Mutating a nanobody against methylated-DNA--protein-cysteine methyltransferase

The target was a bacterial methylated-DNA--protein-cysteine methyltransferase.

Target sequence: MRIQTNYYQDTFESPFGKFSIRSSEHAIEEIKFTDFQQKRTHPLIDQCKKQLEEYFNSQRFEFDLPINMNGTPFQKNVWKALCSIPFGHTVSYQSIAIQLNNHTAARAVGAANGQNPIAIIVPCHRVIGKNGSLTGYAGGIQLKQQLLNLEQSMISL

Starting nanobody, numbered sequentially along the chain: QVQLVESGGGLVQPGGSLRLSCVASGFTVSDYNMNWFRQAPGKEREFVAGVHKVGSATYYADSVKGRFTVSRDDAKNTVYLQMNSLKPEDTGVYYCKRHDLFEPDSLWGQGTQVTVSS

Structure prediction before any mutation:
């Protein structure tokens, strides 16, 4: 049985490519690096697009939107921990595992990081390999690097 | 009772300095991202500066970068905004805001007026 929900969706055009945004009536639920087939607007999506515009113009460092992350308890714990990584900073997968009191879970953290439903707002791009390698990203490593470069240019000066 | 109280505003000449304070009651400021916003007459509130709960990460709007410094004193449960080289364009009501993506409430102070005029 499929759970039927009301979804609203739109595309955001960024300097680095298109992002799809999906929401319920109450919260942003997905931001992905894909196109969508049908647009169905909602004020919440309009707010999200405005905040993303500000982010890409280096005018926003924190998002102020209702979000809902669907996943397992472990995935949600990882995604919540990602949100504590400051703009312009990075941490290792192992650092997140330690923060969750499970120092052997770095691979599982990596898997959960890759399943992040709400790109950019939940900053999975800020998690990198211990040696500085980008390792992977749902939108591709070039996009991950572009996001990191955008953020780091604001704090290096 | 949870609240934020701003102080330190006033009238100052261009090129002058002011230090704003935001005293928090009912919660610990270091558990949250703490931000300063301002609102000029007839305009929307705009972000000015913020300090992240993790570490000492700070962020500034382009218009104030290099002139303003945000800081946090955990012992006094207070956030500061040091404003140097003030310009007429900095005139407005300055608000302190508590922020966390997972907290349902935005908490704002009542604001403090800053006027930069000769």
């Amino acid at each position: 049985m499929r759970i039927q929900t009301n979804y609203y969706q739109d595309t955001f055009e960024s300097p680095f490519g298109k992002f799809s945004i999906r929401s319920s009536e109450h919260a942003i639920e997905e931001i992905k690096f894909t196109d969508f087939q049908q647009k169905r607007t909602h004020p919440l999506i309009d707010q999200c697009k405005k905040q993303l515009e500000e982010y890409f113009n280096s005018q926003r460092f924190e998002f102020d939107l209702p979000i809902n992350m669907n996943g397992t308890p472990f995935q949600k714990n990882v995604w919540k921990a990602l949100c504590s990584i400051p703009f312009g900073h990075t941490v290792s997968y192992q650092s997140i595992a330690i923060q969750l009191n499970n120092h052997t879970a770095a691979r599982a953290v990596g898997a959960a990081n890759g399943q992040n439903p709400i790109a950019i707002i939940v900053p999975c791009h800020r998690v990198i390999g211990k040696n500085g390698s980008l390792t992977g990203y749902a939108g591709g490593i070039q996009l991950k690097q572009q996001l990191l470069n955008l953020e780091q240019s604001m704090i290096s000066l | 009772q949870v609240q934020l109280v701003e102080s330190g505003g006033g009238l100052v000449q261009p090129g002058g300095s002011l230090r704003l304070s935001c005293v928090a009651s009912g919660f610990t400021v270091s558990d949250y991202n703490m931000n300063w916003f301002r609102q000029a007459p007839g305009k929307e509130r705009e972000f000015v500066a913020g300090v992240h709960k993790v570490g000492s990460a700070t962020y500034y709007a382009d218009s104030v970068k290099g002139r303003f410094t945000v800081s946090r004193d955990d012992a006094k449960n207070t956030v500061y905004l040091q404003m140097n080289s003030l310009k007429p364009e900095d005139t407005g009501v300055y608000y302190c805001k508590r922020h966390d993506l997972f907290e349902p409430d935005s908490l704002w102070g009542q604001g403090t007026q800053v006027t930069v005029s000769s």

All structures and binding effects described here were computed, and none was measured in an experiment.

Step 1. K97G, in the nanobody's CDR3, was predicted to be strongly deleterious. Lys97 had formed a salt bridge with target Asp64, and with glycine in its place no reliable complex could be modelled. Loss of the charge pair was a likely cause, although glycine may also have loosened the base of the loop. The starting design remained the parent sequence.

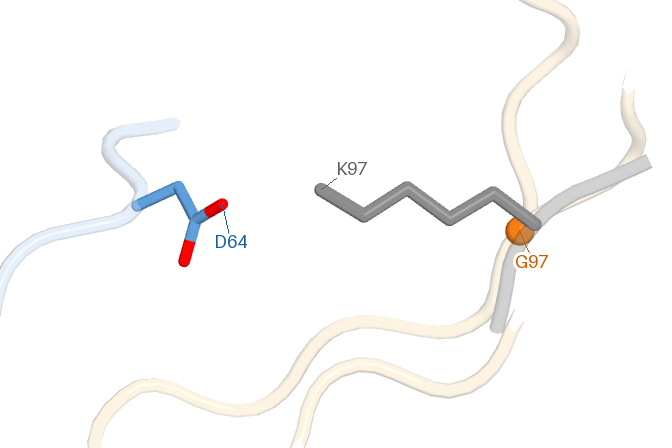
K97G beside target Asp64, with the old side chain in gray, the new residue in orange and the target in blue. Here and below, any dashes link polar atoms that lie close in one sampled model; a bond that most other predictions lack is treated as absent in the text.

Step 2. The CDR2 mutation V54P was predicted to be highly deleterious and was dropped. Val54 had rested against target Ser84 and Pro86, whereas the proline variant had no well-defined position on the target. Proline restricts the backbone and lacks an amide hydrogen, so it may have distorted the loop.

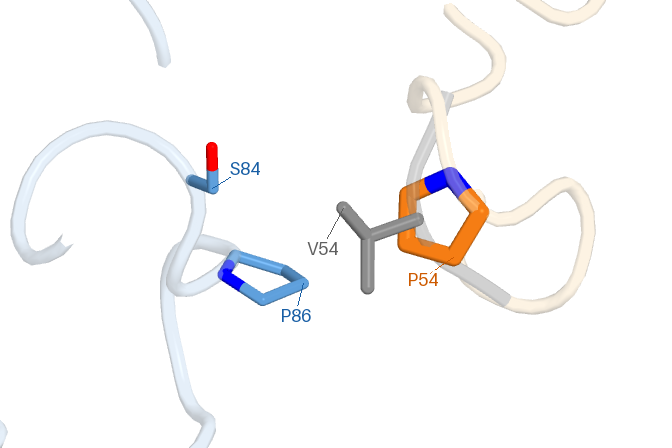
V54P laid onto the parent's pose, with target Ser84 and Pro86.

Step 3. A strongly deleterious effect was predicted for H52Y, also in CDR2. His52 had shared target Ser84 and Pro86 with binder Val54, and the mutant's binding mode was uncertain. The larger phenol ring perhaps did not fit where the imidazole had. Histidine was kept.

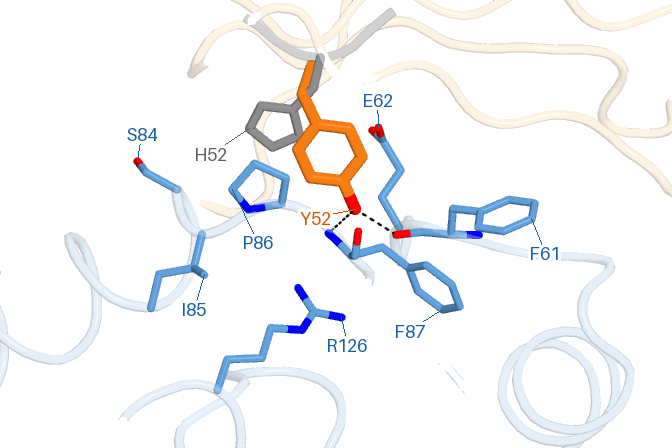
H52Y among target residues including Glu62, Ser84, Pro86 and Phe87.

Step 4. K53Q, which replaced a CDR2 charge with a neutral amide, was predicted to be severely deleterious. Lys53 had only grazed target Ser84, yet the variant could not be placed with confidence. That slight contact did not explain so large an effect. The parent sequence was unchanged.

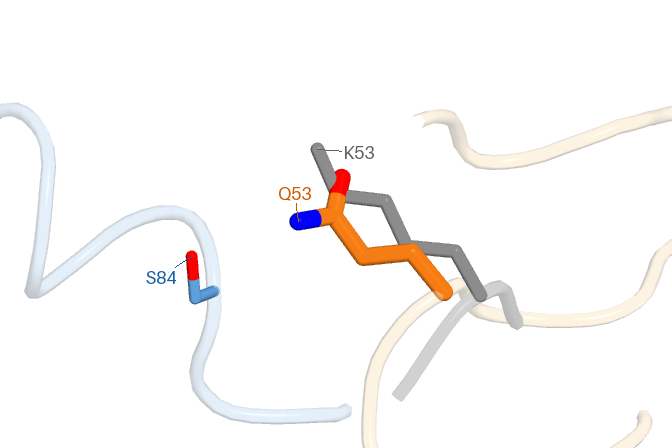
K53Q next to target Ser84.

Step 5. For H52R, the prediction was strongly deleterious, and the mutation was discarded. The compact histidine ring had lain against target Ser84 and Pro86, while arginine gave no dependable pose. A long, charged side chain was plausibly a poor match for these small, uncharged residues.

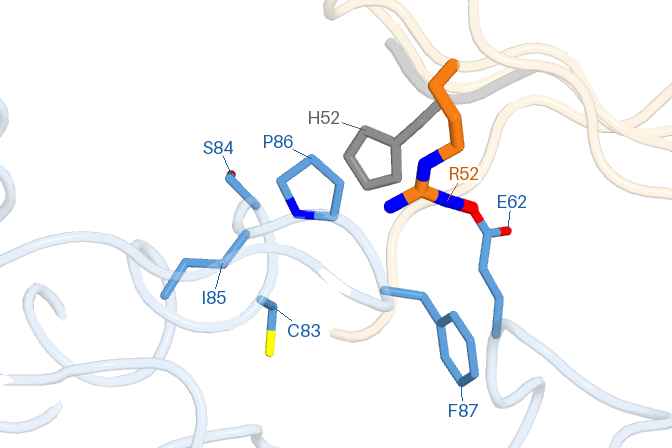
H52R with target Glu62 and the stretch from Cys83 to Phe87.

Step 6. In CDR3, L101F was predicted to be highly deleterious. Leu101 had made hydrophobic contact with target Ile67 and Ile121, and no convincing interface emerged with phenylalanine. Since both side chains are nonpolar, the bulk or flat shape of the ring was the more likely problem. Leucine stayed.

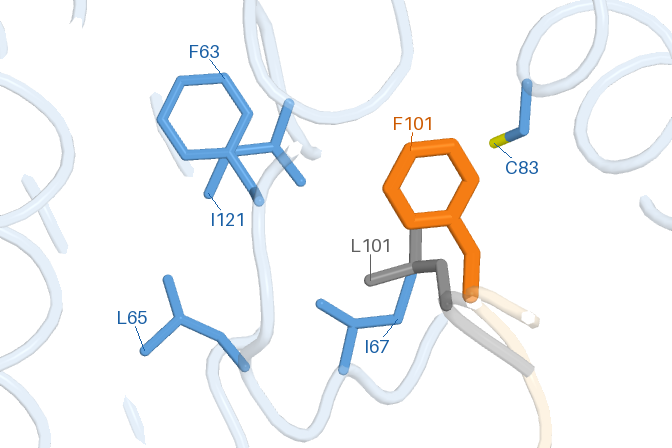
L101F with target Phe63, Leu65, Ile67, Cys83 and Ile121.

Step 7. Enlarging the next CDR3 residue with F102W was predicted to be strongly deleterious. Phe102 had sat against target Ile67, Met69, Lys80 and Cys83, a largely nonpolar patch, but the tryptophan variant's placement was unresolved. The indole may have needed more room than the patch offered. The mutation was not retained.

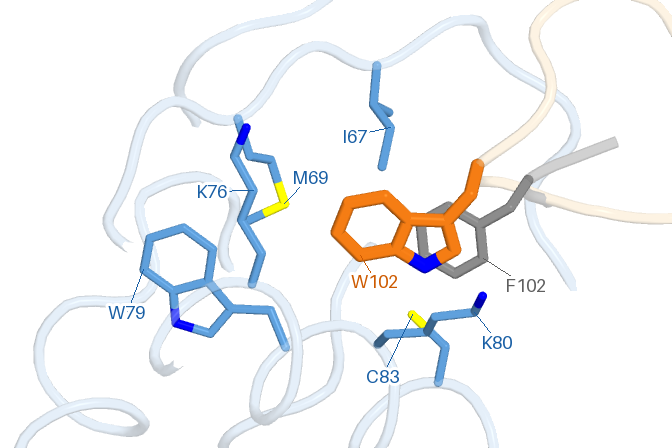
F102W among target residues including Ile67, Met69, Lys80 and Cys83.

Step 8. K97R was predicted to be beneficial. Arg97 preserved the salt bridge that lysine had made with target Asp64, and nearby binder Leu101 gained contact with target Phe63. The guanidinium group reaches further and offers a carboxylate more hydrogen-bond donors, which may have let CDR3 settle more favorably while keeping the charge pair. This variant became the parent sequence.

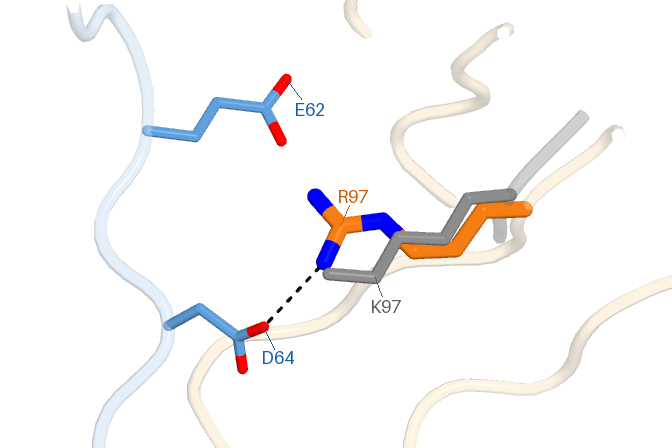
K97R with target Glu62 and Asp64.

Step 9. Made on the new parent sequence, Y59R in CDR2 was predicted to be severely deleterious. Tyr59 had packed against target Phe61 and Phe87 and hydrogen-bonded to the backbone of Phe87. With arginine, no trustworthy complex was obtained. Although arginine can donate hydrogen bonds, it probably could not replace an aromatic ring against two phenylalanines. Tyrosine was kept.

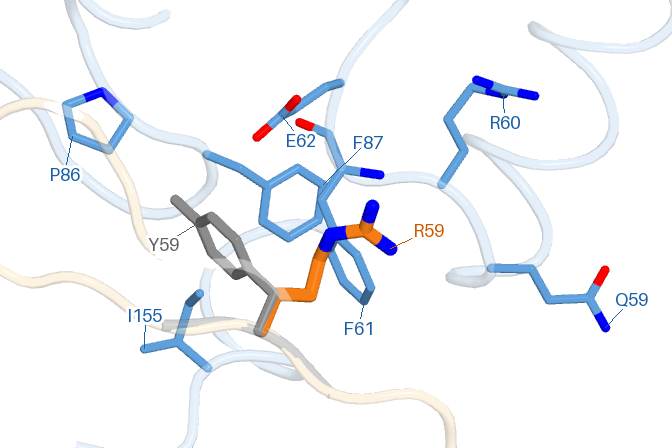
Y59R laid onto the parent's pose, with target residues including Phe61, Glu62, Pro86 and Phe87.

Step 10. H52R, now in the presence of Arg97, was again predicted to be strongly deleterious and was rejected. As in step 5, the contacts of His52 with target Ser84 and Pro86 gave way to an uncertain pose. Together with the tyrosine result, this suggested that the site had little room for a larger side chain.

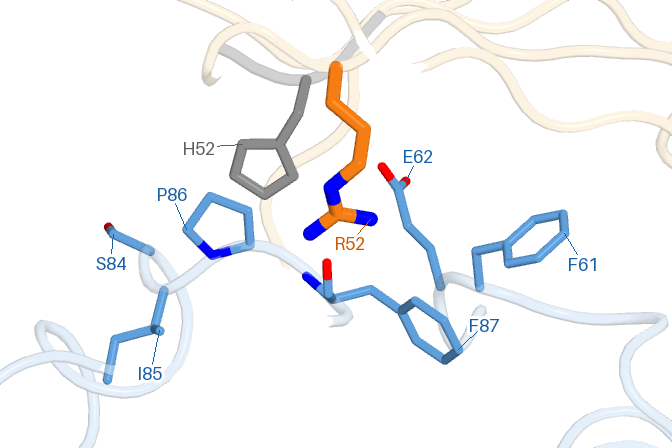
H52R with target Phe61, Glu62 and the stretch from Ser84 to Phe87.

Step 11. Removing a CDR3 side chain through H99G was predicted to be highly deleterious. His99 had lain against target Glu62 and Asp64 and formed a hydrogen bond with the backbone of target Phe63. The glycine variant had no clear binding mode, probably because it gave up these interactions and made the loop more flexible. The parent sequence stood.

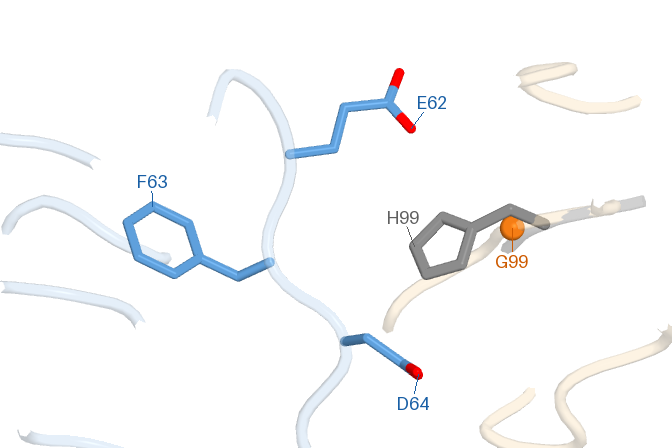
H99G beside target Glu62, Phe63 and Asp64.

Step 12. F102Y added a single hydroxyl, and its predicted effect was strongly deleterious. Phenylalanine had contacted target Ile67, Met69, Lys80 and Cys83, whereas tyrosine left the complex poorly defined. The hydroxyl may have crowded the patch or been buried without a hydrogen-bond partner. The mutation was set aside.

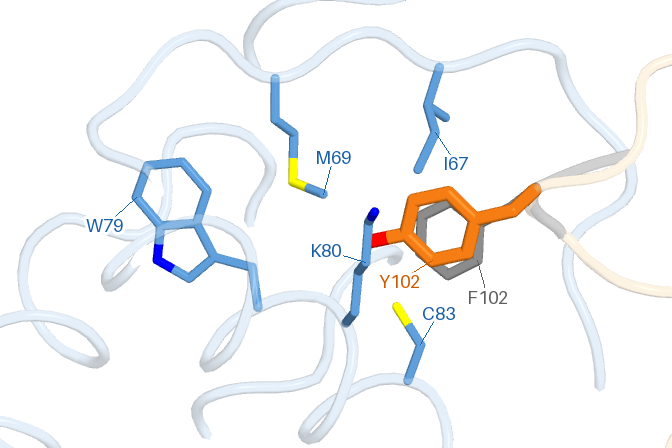
F102Y with target Ile67, Met69, Trp79, Lys80 and Cys83.

Step 13. At the same position, F102D was predicted to be severely deleterious and was dropped. The ring that had covered the patch was gone, and the variant could not be positioned reliably. Target Lys80 was a conceivable partner for aspartate, but the cost of placing a charge near target Ile67, Met69 and Cys83 probably outweighed any attraction.

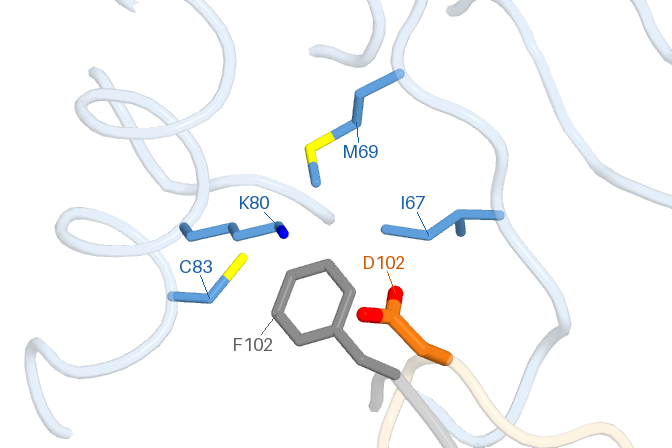
F102D with target Ile67, Met69, Lys80 and Cys83.

Step 14. The prediction for K53A in CDR2 was highly deleterious, so lysine stayed. As with glutamine, replacing a residue that merely brushed target Ser84 left no credible pose. Both mutations removed a positive charge, which may have mattered, but the contacts gave no explanation.

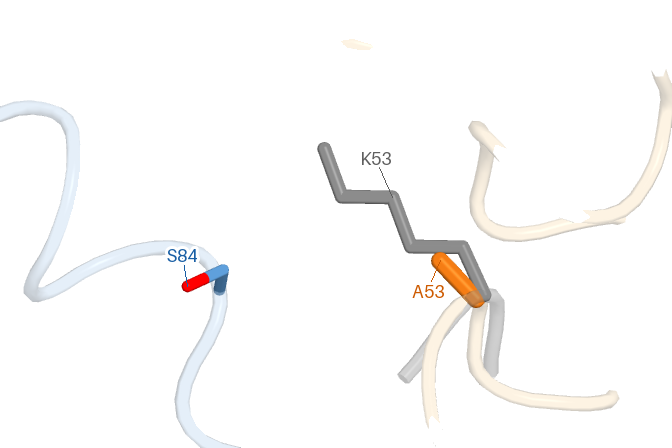
K53A next to target Ser84.

Step 15. A beneficial effect was predicted for F102L. Leu102 kept the contacts with target Lys80 and Cys83 but lost those that phenylalanine had made with Ile67 and Met69, so the contacts alone did not account for the gain. Set beside tryptophan, tyrosine and aspartate, the result suggested a preference for a nonpolar side chain of moderate size. F102L joined K97R in the parent sequence.

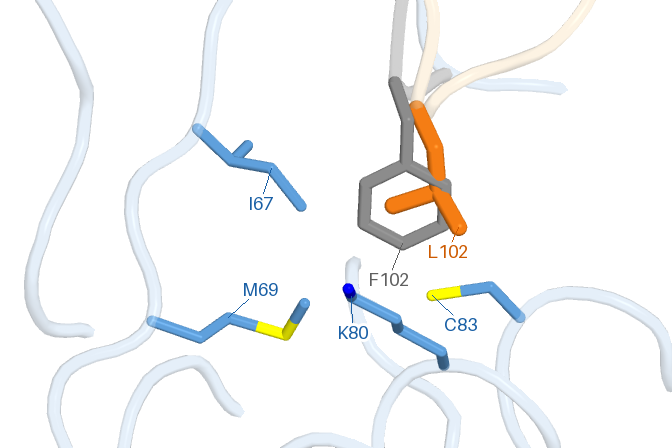
F102L with target Ile67, Met69, Lys80 and Cys83.

Step 16. A57V, in CDR2, was predicted to be beneficial. Ala57 had scarcely reached target Pro86 and His89, whereas Val57 packed against both. Its two additional carbons probably filled a gap beside those rings, and this apparently outweighed the loss of contact between binder Leu102 and target Cys83. The mutation was kept.

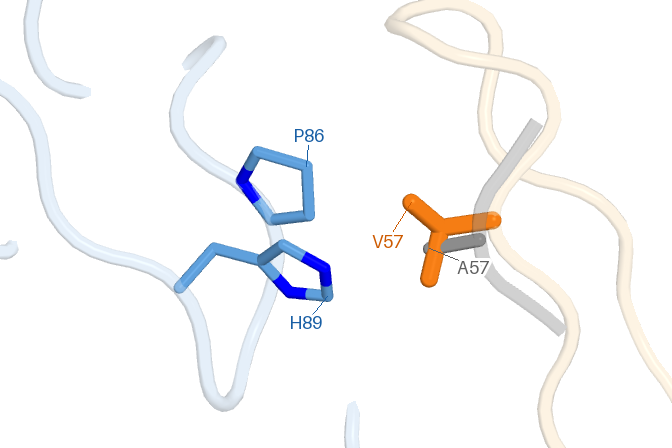
A57V beside target Pro86 and His89.

The best design carried A57V, K97R and F102L. Together these mutations were predicted to be strongly beneficial relative to the starting nanobody, and the interface was modelled with confidence.

Final sequence: QVQLVESGGGLVQPGGSLRLSCVASGFTVSDYNMNWFRQAPGKEREFVAGVHKVGSVTYYADSVKGRFTVSRDDAKNTVYLQMNSLKPEDTGVYYCRRHDLLEPDSLWGQGTQVTVSS

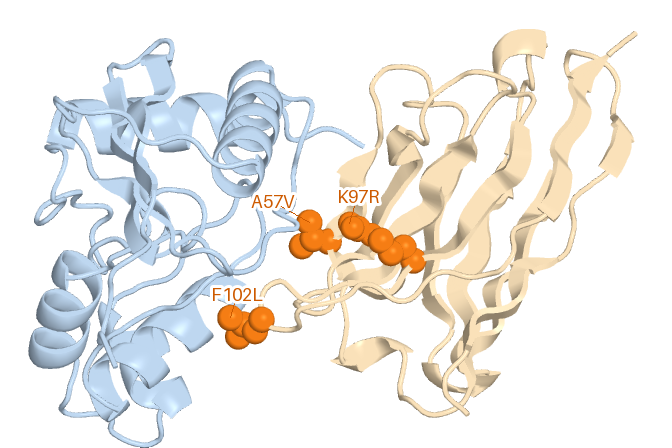
The whole final complex, with the target in pale blue, the nanobody in pale orange and the side chains from A57V, K97R and F102L as orange spheres.

Against this target, the predictions favored a binder that paired the acidic residues Glu62 and Asp64 with polar and positive groups and covered the surrounding surface with closely fitting side chains. At binder position 97 they preferred arginine, which in the final model formed salt bridges with both acids. Binder His99 lay against the same pair and hydrogen-bonded to the backbone of target Phe63. Further along CDR3, medium-sized aliphatic residues were favored, with Leu101 ending up against target Phe63, Ile67, Cys83 and Ile121, and Leu102 against target Lys80.

In CDR2, the predictions favored compact side chains around target Pro86, supplied by His52, Val54 and Val57. They also favored Tyr59, which combined aromatic packing against target Phe61 and Phe87 with a hydrogen bond to the target backbone. Lys53 was preferred despite its minimal contact. Binder Asn33 hydrogen-bonded to target Glu62, binder Glu44 formed a salt bridge with target Lys50, and binder Phe47 rested on target Phe61, but these positions were never mutated, so their importance was untested.

The predictions argued against glycine at binder positions 97 and 99, proline at 54, arginine at 59, and loss of the lysine at 53. They also disfavored larger side chains at 52, 101 and 102, and a negative charge at 102. Added size was favored only where it preserved a salt bridge or brought a small residue into fuller contact with the target.